An exposed β-strand edge poses a twofold chemical problem: a binder must satisfy its backbone hydrogen bonds while accommodating the mixed hydrophobic and charged side chains around it. Here that edge belonged to the S-adenosyl-L-methionine hydroxide adenosyltransferase C-terminal domain-containing protein of an Elusimicrobiota bacterium, and the binder was a 66-residue miniprotein. All structures and changes in binding were predicted, not measured.

Target sequence: MTLQNFSYEIKKLGNKKIVVGKYLFSDSFGNIITSLPEEVLNKNKIERYYLTICYKNKPMFKAKIKKCYADVKEKEFLAYVNSIGYIEVAINKANAYEFLKNKIDLTSSEFWLVYE

Starting binder: MTKEERKKYYEVGFAVGQILLENPNGLEQAKELLDKNGYELVDFEEPENPEEDLLSVKFQFKKKKQ

Backbone model:
Amino acid sequence: MTLQNFSYEIKKLGNKKIVVGKYLFSDSFGNIITSLPEEVLNKNKIERYYLTICYKNKPMFKAKIKKCYADVKEKEFLAYVNSIGYIEVAINKANAYEFLKNKIDLTSSEFWLVYE
Amino acid sequence: MTKEERKKYYEVGFAVGQILLENPNGLEQAKELLDKNGYELVDFEEPENPEEDLLSVKFQFKKKKQ
Repeated sequence: MTLQNFSYEIKKLGNKKIVVGKYLFSDSFGNIITSLPEEVLNKNKIERYYLTICYKNKPMFKAKIKKCYADVKEKEFLAYVNSIGYIEVAINKANAYEFLKNKIDLTSSEFWLVYE
Repeated sequence: MTKEERKKYYEVGFAVGQILLENPNGLEQAKELLDKNGYELVDFEEPENPEEDLLSVKFQFKKKKQ
């Protein structure tokens, strides 16, 4: 392993503390894997977090953080920690990548993990 | 990287970021915290303020060689 540099970006907006993640890739189901690792979450306070998908510094879509992968209304955004320890974004019973690719440029978008 | 190392990386990174955001002389304090934890600062970019209340810092650090 040769990972030597750690890159970090945080923001503050009023009382909100934000850790900035990036798009890494989409899986075969169209779920979006972000660069935000599970370690940025205080797992005792999950209800205090939400994820905002931002494009050109505008909040475009909002996802609640869920402890369980599956408990969401149809066509709602959700976010959760995936099996490799990263925050993943999905739309219940829909393809998040296909929905998003026609509205924003994912590679220039940011994933704001907001704590309030 | 181990799970413990990843946890340390993110805890240290968050603390450094808060110092840089909240203190006018934060760069020296940030360097001291990184050094104490076995890291060194590689790059630092101060926020432009596109909105009145939005503050941002972006930085990189790495493990020091022994």

Initially, the binder's third strand paired with the target between Phe6 and Lys12, while its first helix reached target Tyr8, Pro37, Glu39 and Val40. Each design made substitutions in the running best, beginning with this binder, and was compared with it.

## Design 1

Valine in place of Phe14 with phenylalanine in place of Val57 was predicted to be neutral. Binder Phe14 had only grazed the target, whereas valine rested against target Val40. Position 57 kept its backbone hydrogen bonding and packing with target Ile10, so the larger ring found no new partner. Neither substitution was kept.

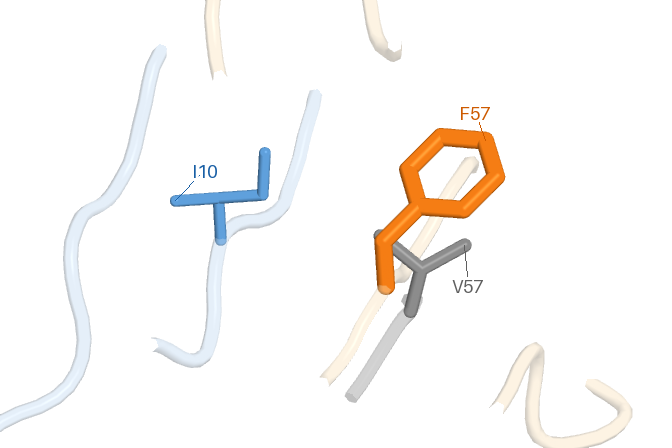
Phenylalanine (new, orange) in place of Val57 (old, gray), beside target Ile10 (blue). These views use one predicted model apiece and draw its polar contacts as dashes; some don't hold up in repeat predictions, and the text doesn't count them.

## Design 2

Lysine in place of Arg6 weakened predicted binding. Lysine still lay against target Glu39 but lost the salt bridge. Arginine's longer reach and broader charged group probably suited that carboxylate better, and it was retained.

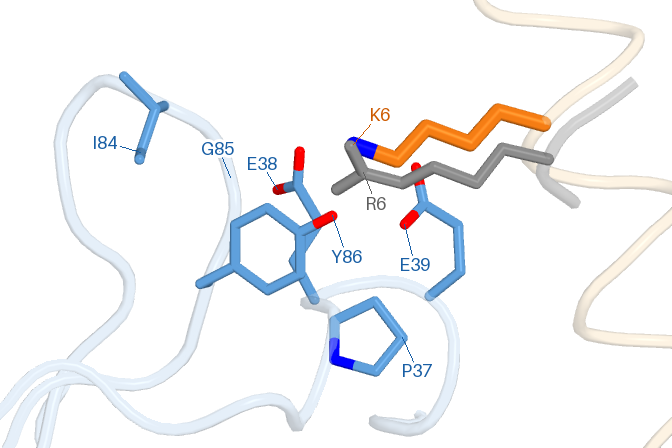
Lysine in place of Arg6, near target Glu39 and Tyr86.

## Design 3

With glutamate in place of Gln18 and isoleucine in place of Phe61, predicted binding was stronger. Glutamate turned a marginal contact with target Lys17 into a salt bridge. Isoleucine gave up packing and backbone pairing with target Phe6 and settled against target Tyr8. Either change could have supplied the gain, and this design became the running best.

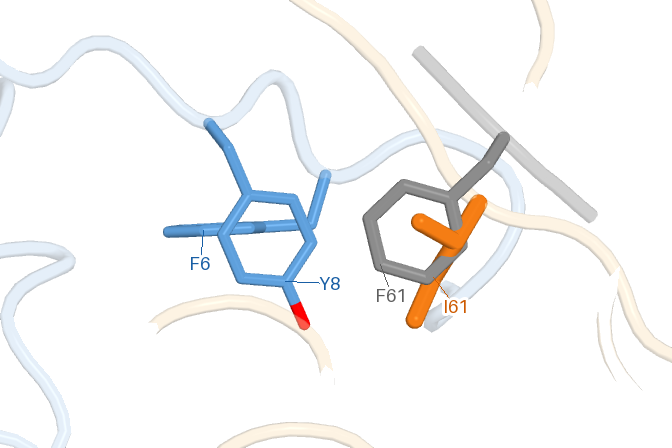
Isoleucine in place of Phe61, with target Phe6 and Tyr8.

## Design 4

Glutamate in place of Lys62 was predicted to be harmless, though without benefit. Neither side chain contacted the target consistently, which probably explained the indifference to charge reversal. The substitution was not kept.

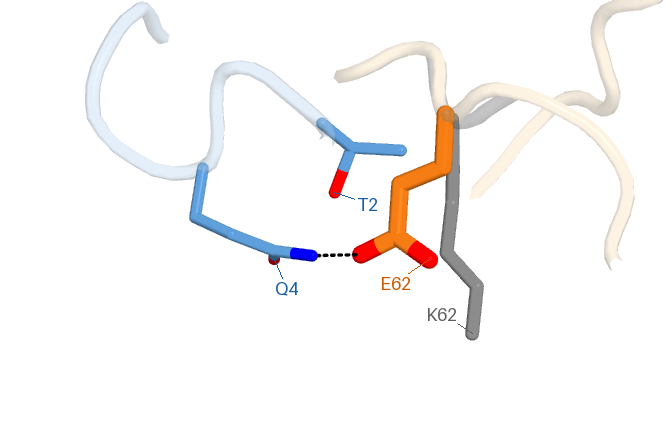
Glutamate in place of Lys62, with target Thr2 and Gln4.

## Design 5

Histidine in place of Gly13, glutamine in place of Gly17 and tyrosine in place of Leu55 were together predicted to be highly deleterious, and were discarded. No reliable binding arrangement emerged. The glycines had sat close to target Tyr8 and Ile10, where added side chains may have obstructed the helix. Leu55 had paired with the backbone of target Lys12, however, and its replacement could also have contributed.

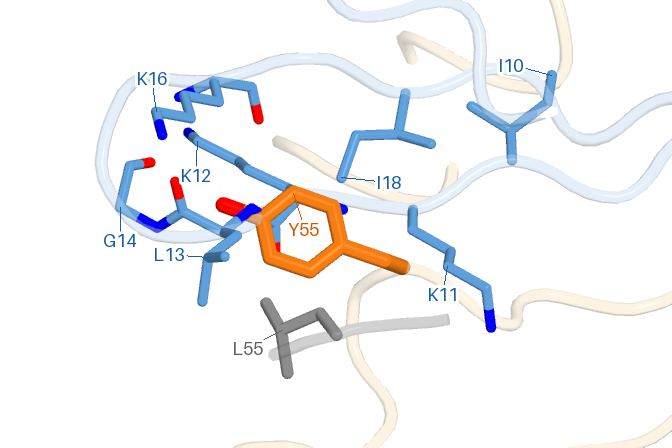
Tyrosine in place of Leu55, laid onto the earlier pose near target Lys11, Lys12 and Leu13.

## Design 6

Predicted binding was far weaker with phenylalanine in place of Tyr9 and glutamine in place of Ile61. The binder could not be placed with confidence. Tyr9 had hydrogen-bonded to the backbone of target Leu3, which phenylalanine's side chain cannot do, and Ile61 had given target Tyr8 a nonpolar neighbor. Either loss may have mattered, and both original residues stayed.

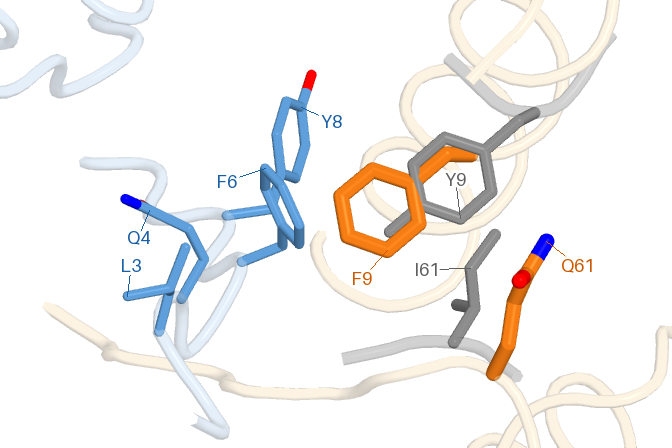
Phenylalanine in place of Tyr9 and glutamine in place of Ile61, with target Leu3, Phe6 and Tyr8.

## Design 7

Arginine in place of Glu22 was predicted to be harmful. Glutamate had formed a salt bridge with target Lys17, whereas arginine made no lasting contact. A positive charge apparently suited this lysine's surroundings poorly, and glutamate remained.

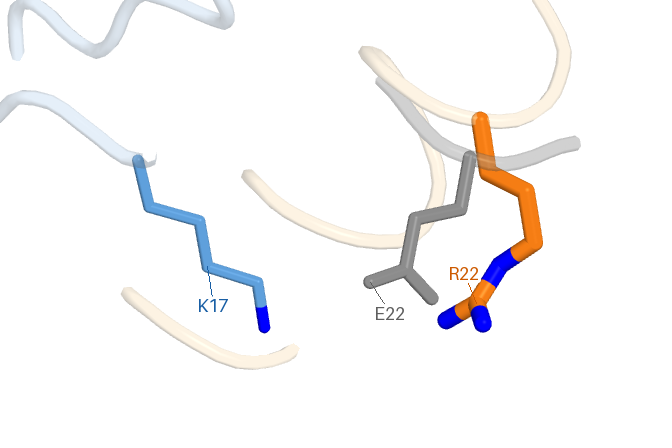
Arginine in place of Glu22, beside target Lys17.

## Design 8

Isoleucine in place of Leu55 was predicted to be beneficial. Backbone pairing with target Lys12 persisted, and that lysine gained packing from binder Leu21 and a salt bridge from binder Glu22, although some packing on target Glu39 and Tyr8 was lost. Because β-branched residues favor strands, isoleucine may have steadied the paired edge. This became the running best.

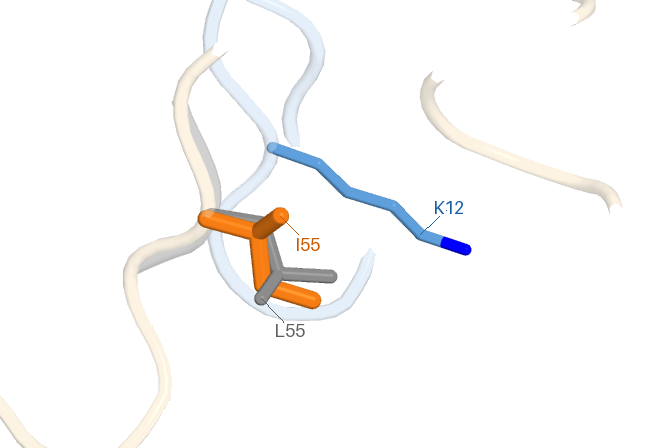
Isoleucine in place of Leu55, beside target Lys12.

## Design 9

Isoleucine in place of Phe14, tyrosine in place of Phe44 and isoleucine in place of Pro50 strengthened predicted binding. Binder Phe14 had by now spread across a broad patch including target Tyr8, Ile10 and Pro37; isoleucine touched only target Val19 and Val40. Binder Tyr44 made no sustained contact and Ile50 merely brushed the target, while binder Asp53 gained backbone pairing with target Gly14. A better fit may have outweighed the narrower contact, but no substitution was isolated. All three were carried forward.

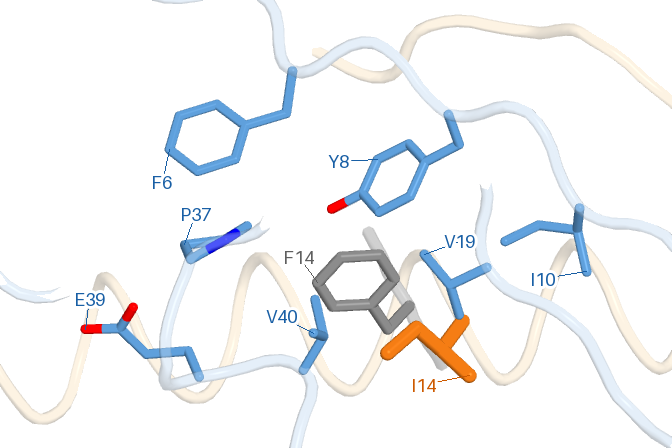
Isoleucine in place of Phe14, amid target Tyr8, Ile10, Val19 and Val40.

## Design 10

Valine in place of Ile14, lysine in place of Asn49 and glutamate in place of Lys62 were jointly predicted to be helpful. Valine preserved the contacts with target Val19 and Val40, and position 49 remained uninvolved. Binder Glu62 hydrogen-bonded to target Asn5, against which lysine had only rested. Since Glu62 had been neutral in design 4, any benefit from it probably depended on context. The combination became the running best.

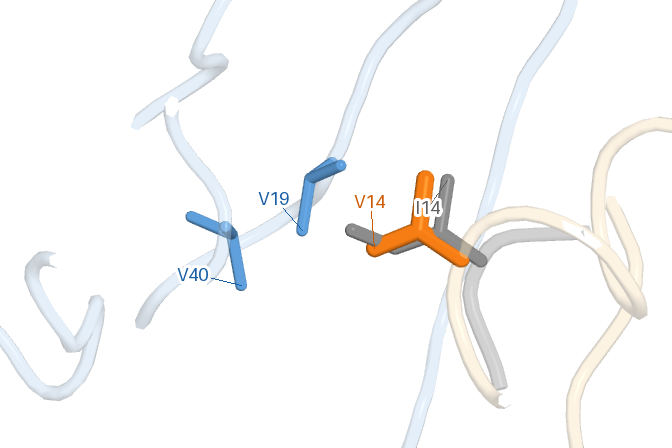
Valine in place of Ile14, with target Val19 and Val40.

## Design 11

Lysine in place of Glu22, alanine in place of Ser56 and leucine in place of Phe59 greatly weakened predicted binding. The binder shifted, with Leu59 meeting target Tyr23 and Phe25 instead of Tyr8 and Ile10. The salt bridge to target Lys17 and the serine's hydrogen bond to target Lys11 disappeared, and the combined losses plausibly undermined the original arrangement. None was kept.

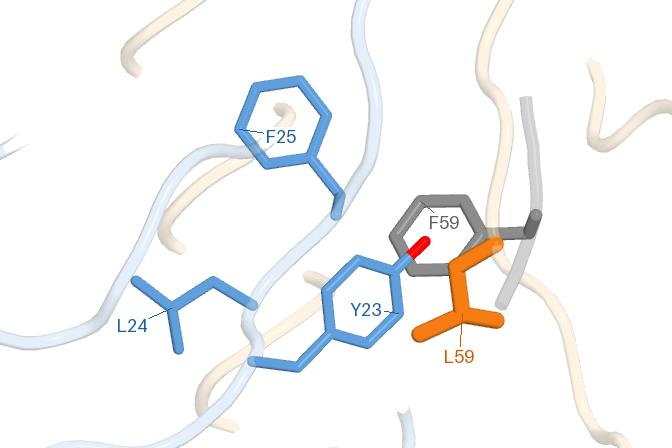
Leucine in place of Phe59, with the old binder laid onto the new pose near target Tyr23 and Phe25.

## Design 12

Lysine in place of Tyr10 was predicted to be very harmful and was rejected. Tyrosine had lain among target Phe6, Tyr8, Pro37, Glu39 and Val40; without it, no dependable pose was found. A flexible, charged chain was presumably a poor filler for this largely nonpolar patch, despite the nearby glutamate.

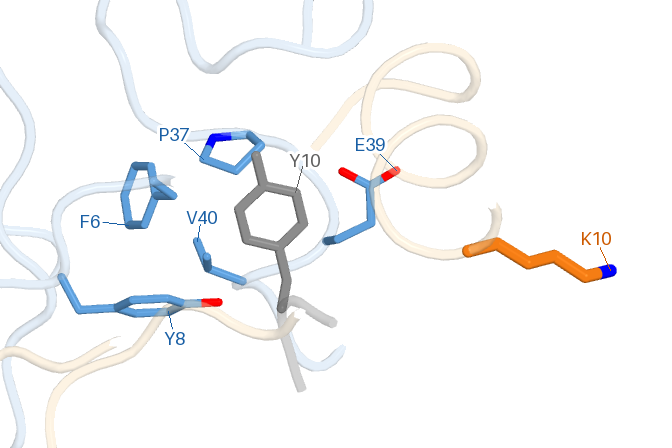
Lysine in place of Tyr10, laid onto the earlier pose near target Tyr8, Pro37 and Glu39.

## Design 13

Asparagine in place of Tyr10 left predicted binding far weaker. The binder's position was again uncertain. That a short, uncharged amide also fared badly suggested that the patch needed the ring's broad surface, so tyrosine stayed.

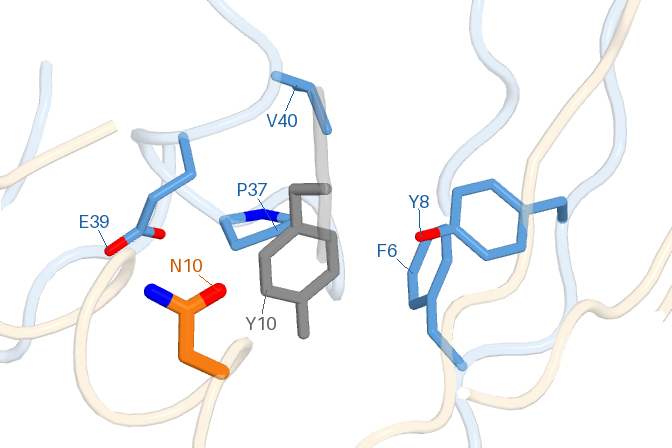
Asparagine in place of Tyr10, laid onto the earlier pose near target Phe6, Tyr8 and Val40.

## Design 14

Aspartate in place of Glu22, tryptophan in place of Phe59 and phenylalanine in place of Glu62 were predicted to be strongly deleterious and were dropped. Aspartate bridged target Lys12 and Lys17, and tryptophan kept the contacts with target Tyr8 and Ile10. However, position 62 lost its hydrogen bond to target Asn5, binder Glu18 its salt bridge to target Lys17, and binder Ser56 its bond to target Lys11. These polar losses may have contributed, though their individual causes were unresolved.

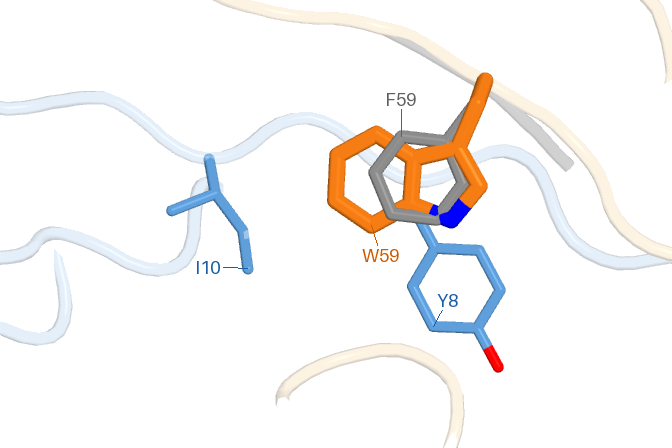
Tryptophan in place of Phe59, with target Tyr8 and Ile10.

## Design 15

Leucine in place of Asp53 sharply reduced predicted binding. The backbone pairing with target Gly14 vanished and the binder adopted another pose. Because that bond did not involve the side chain, aspartate may have acted by shaping the binder's loop. It was retained.

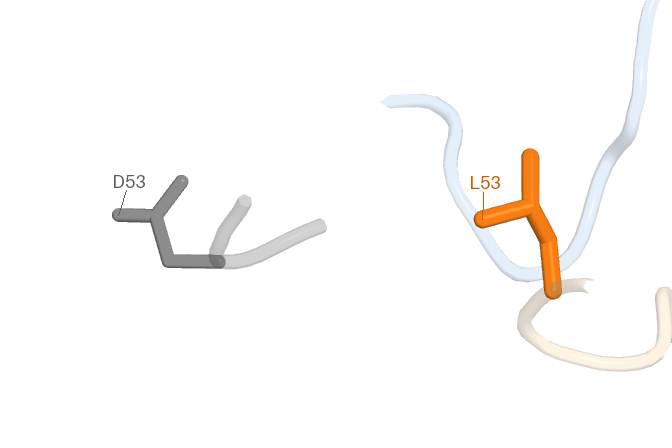
Leucine in place of Asp53, with the old binder laid onto the new pose and no target residue close enough to draw.

## Design 16

With phenylalanine in place of Val14, isoleucine in place of Lys49 and phenylalanine in place of Ile61, predicted binding was much weaker. Binder Phe14 reached target Ile10 and Lys17 but left Val40, while binder Phe61 lost the contact with target Tyr8. Position 49 remained uninvolved, and binder Glu62 lost its bond to target Asn5. The restored rings may have fitted poorly, consistent with designs 3 and 9. The running best was unchanged.

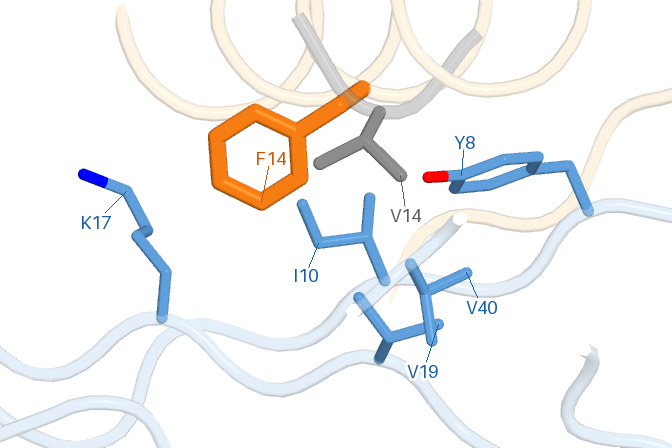
Phenylalanine in place of Val14, among target Ile10, Lys17, Val19 and Val40.

## Design 17

Tryptophan in place of Leu21, arginine in place of Glu22 and aspartate in place of Lys58 were predicted to be severely harmful. The binder relocated, giving up Leu21's packing on target Ile10 and Lys11 and the bridge from position 22 to target Lys17. Binder Asp58 lay near the like-charged target Asp105, whereas lysine had lain against target Glu9. Both charge reversals plausibly disfavored the original site, and the design was discarded.

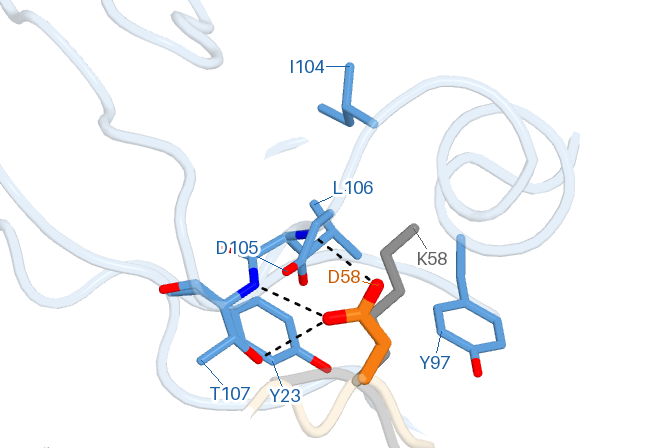
Aspartate in place of Lys58, with the old binder laid onto the new pose near target Asp105, Leu106 and Thr107.

## Design 18

Phenylalanine in place of Ile55 with methionine in place of Phe59 gave weaker predicted binding. Both positions kept their backbone pairing, but position 55 lost side-chain contact with target Lys12, and position 59 with target Ile10. Pairing alone apparently could not compensate for poorer packing. Neither substitution was kept.

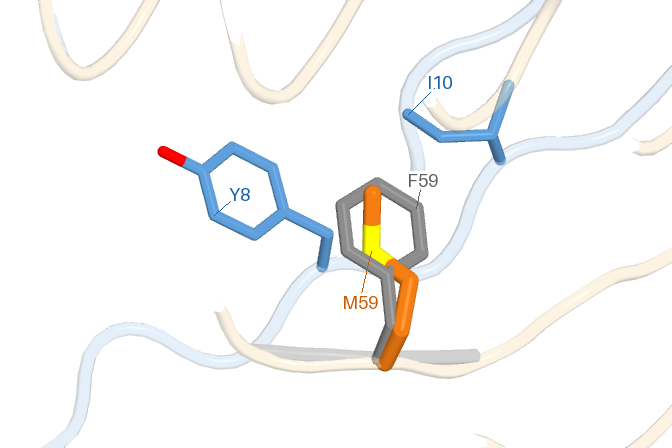
Methionine in place of Phe59, with target Tyr8 and Ile10.

## Design 19

Tryptophan in place of Lys58 and tyrosine in place of Phe59 were predicted to be highly deleterious. The binder moved from target Tyr8, Glu9 and Ile10, placing Trp58 against target Tyr97 and Lys101, and Tyr59 against target Tyr23 to Phe25. Losing a positive charge beside target Glu9, or bringing a hydroxyl into nonpolar packing, might have driven the move. Both were rejected.

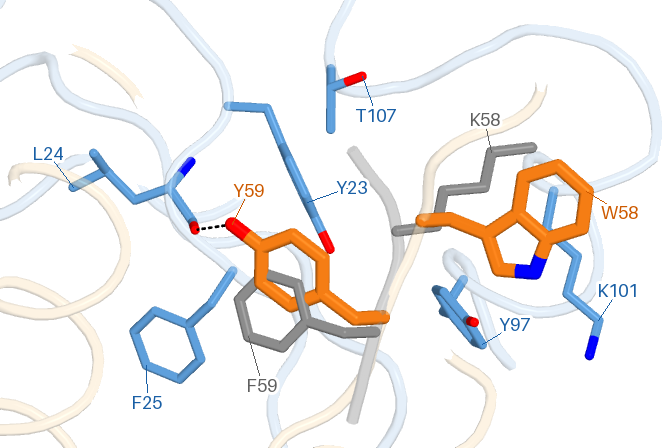
Tryptophan in place of Lys58 and tyrosine in place of Phe59, with the old binder laid onto the new pose near target Tyr23, Phe25 and Tyr97.

## The resulting binder

Design 10 was the best overall, with a confidently modelled interface and far stronger predicted binding than the start. It carried Val14, Glu18, Tyr44, Lys49, Ile50, Ile55, Ile61 and Glu62.

Final binder: MTKEERKKYYEVGVAVGEILLENPNGLEQAKELLDKNGYELVDYEEPEKIEEDLISVKFQIEKKKQ

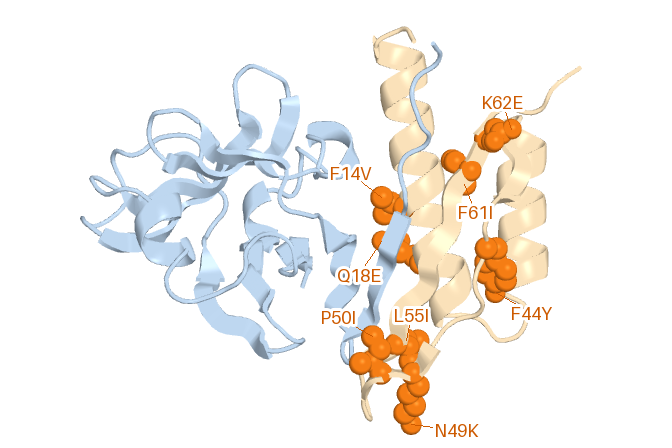
The final complex, with the target pale blue, the binder pale orange and side chains that differ from the start as orange spheres.

The predictions favored a binder whose Asp53, Ile55, Val57 and Phe59 paired with the backbone of target Gly14, Lys12, Ile10 and Tyr8, respectively. On the binder's helix, they favored aromatic Tyr10 in the patch around target Pro37, Arg6 opposite target Glu39, and glutamates at 18 and 22 facing target Lys17. Combined substitutions gave less certain support for small branched side chains at binder positions 14 and 61, for glycines at 13 and 17, and for retaining Tyr9, Lys58 and Phe59. The changes to avoid, on these predictions, were a lysine or small polar residue at 10, lysine at 6, positive charge at 22, leucine at 53 and, more tentatively, extra bulk along the paired strand.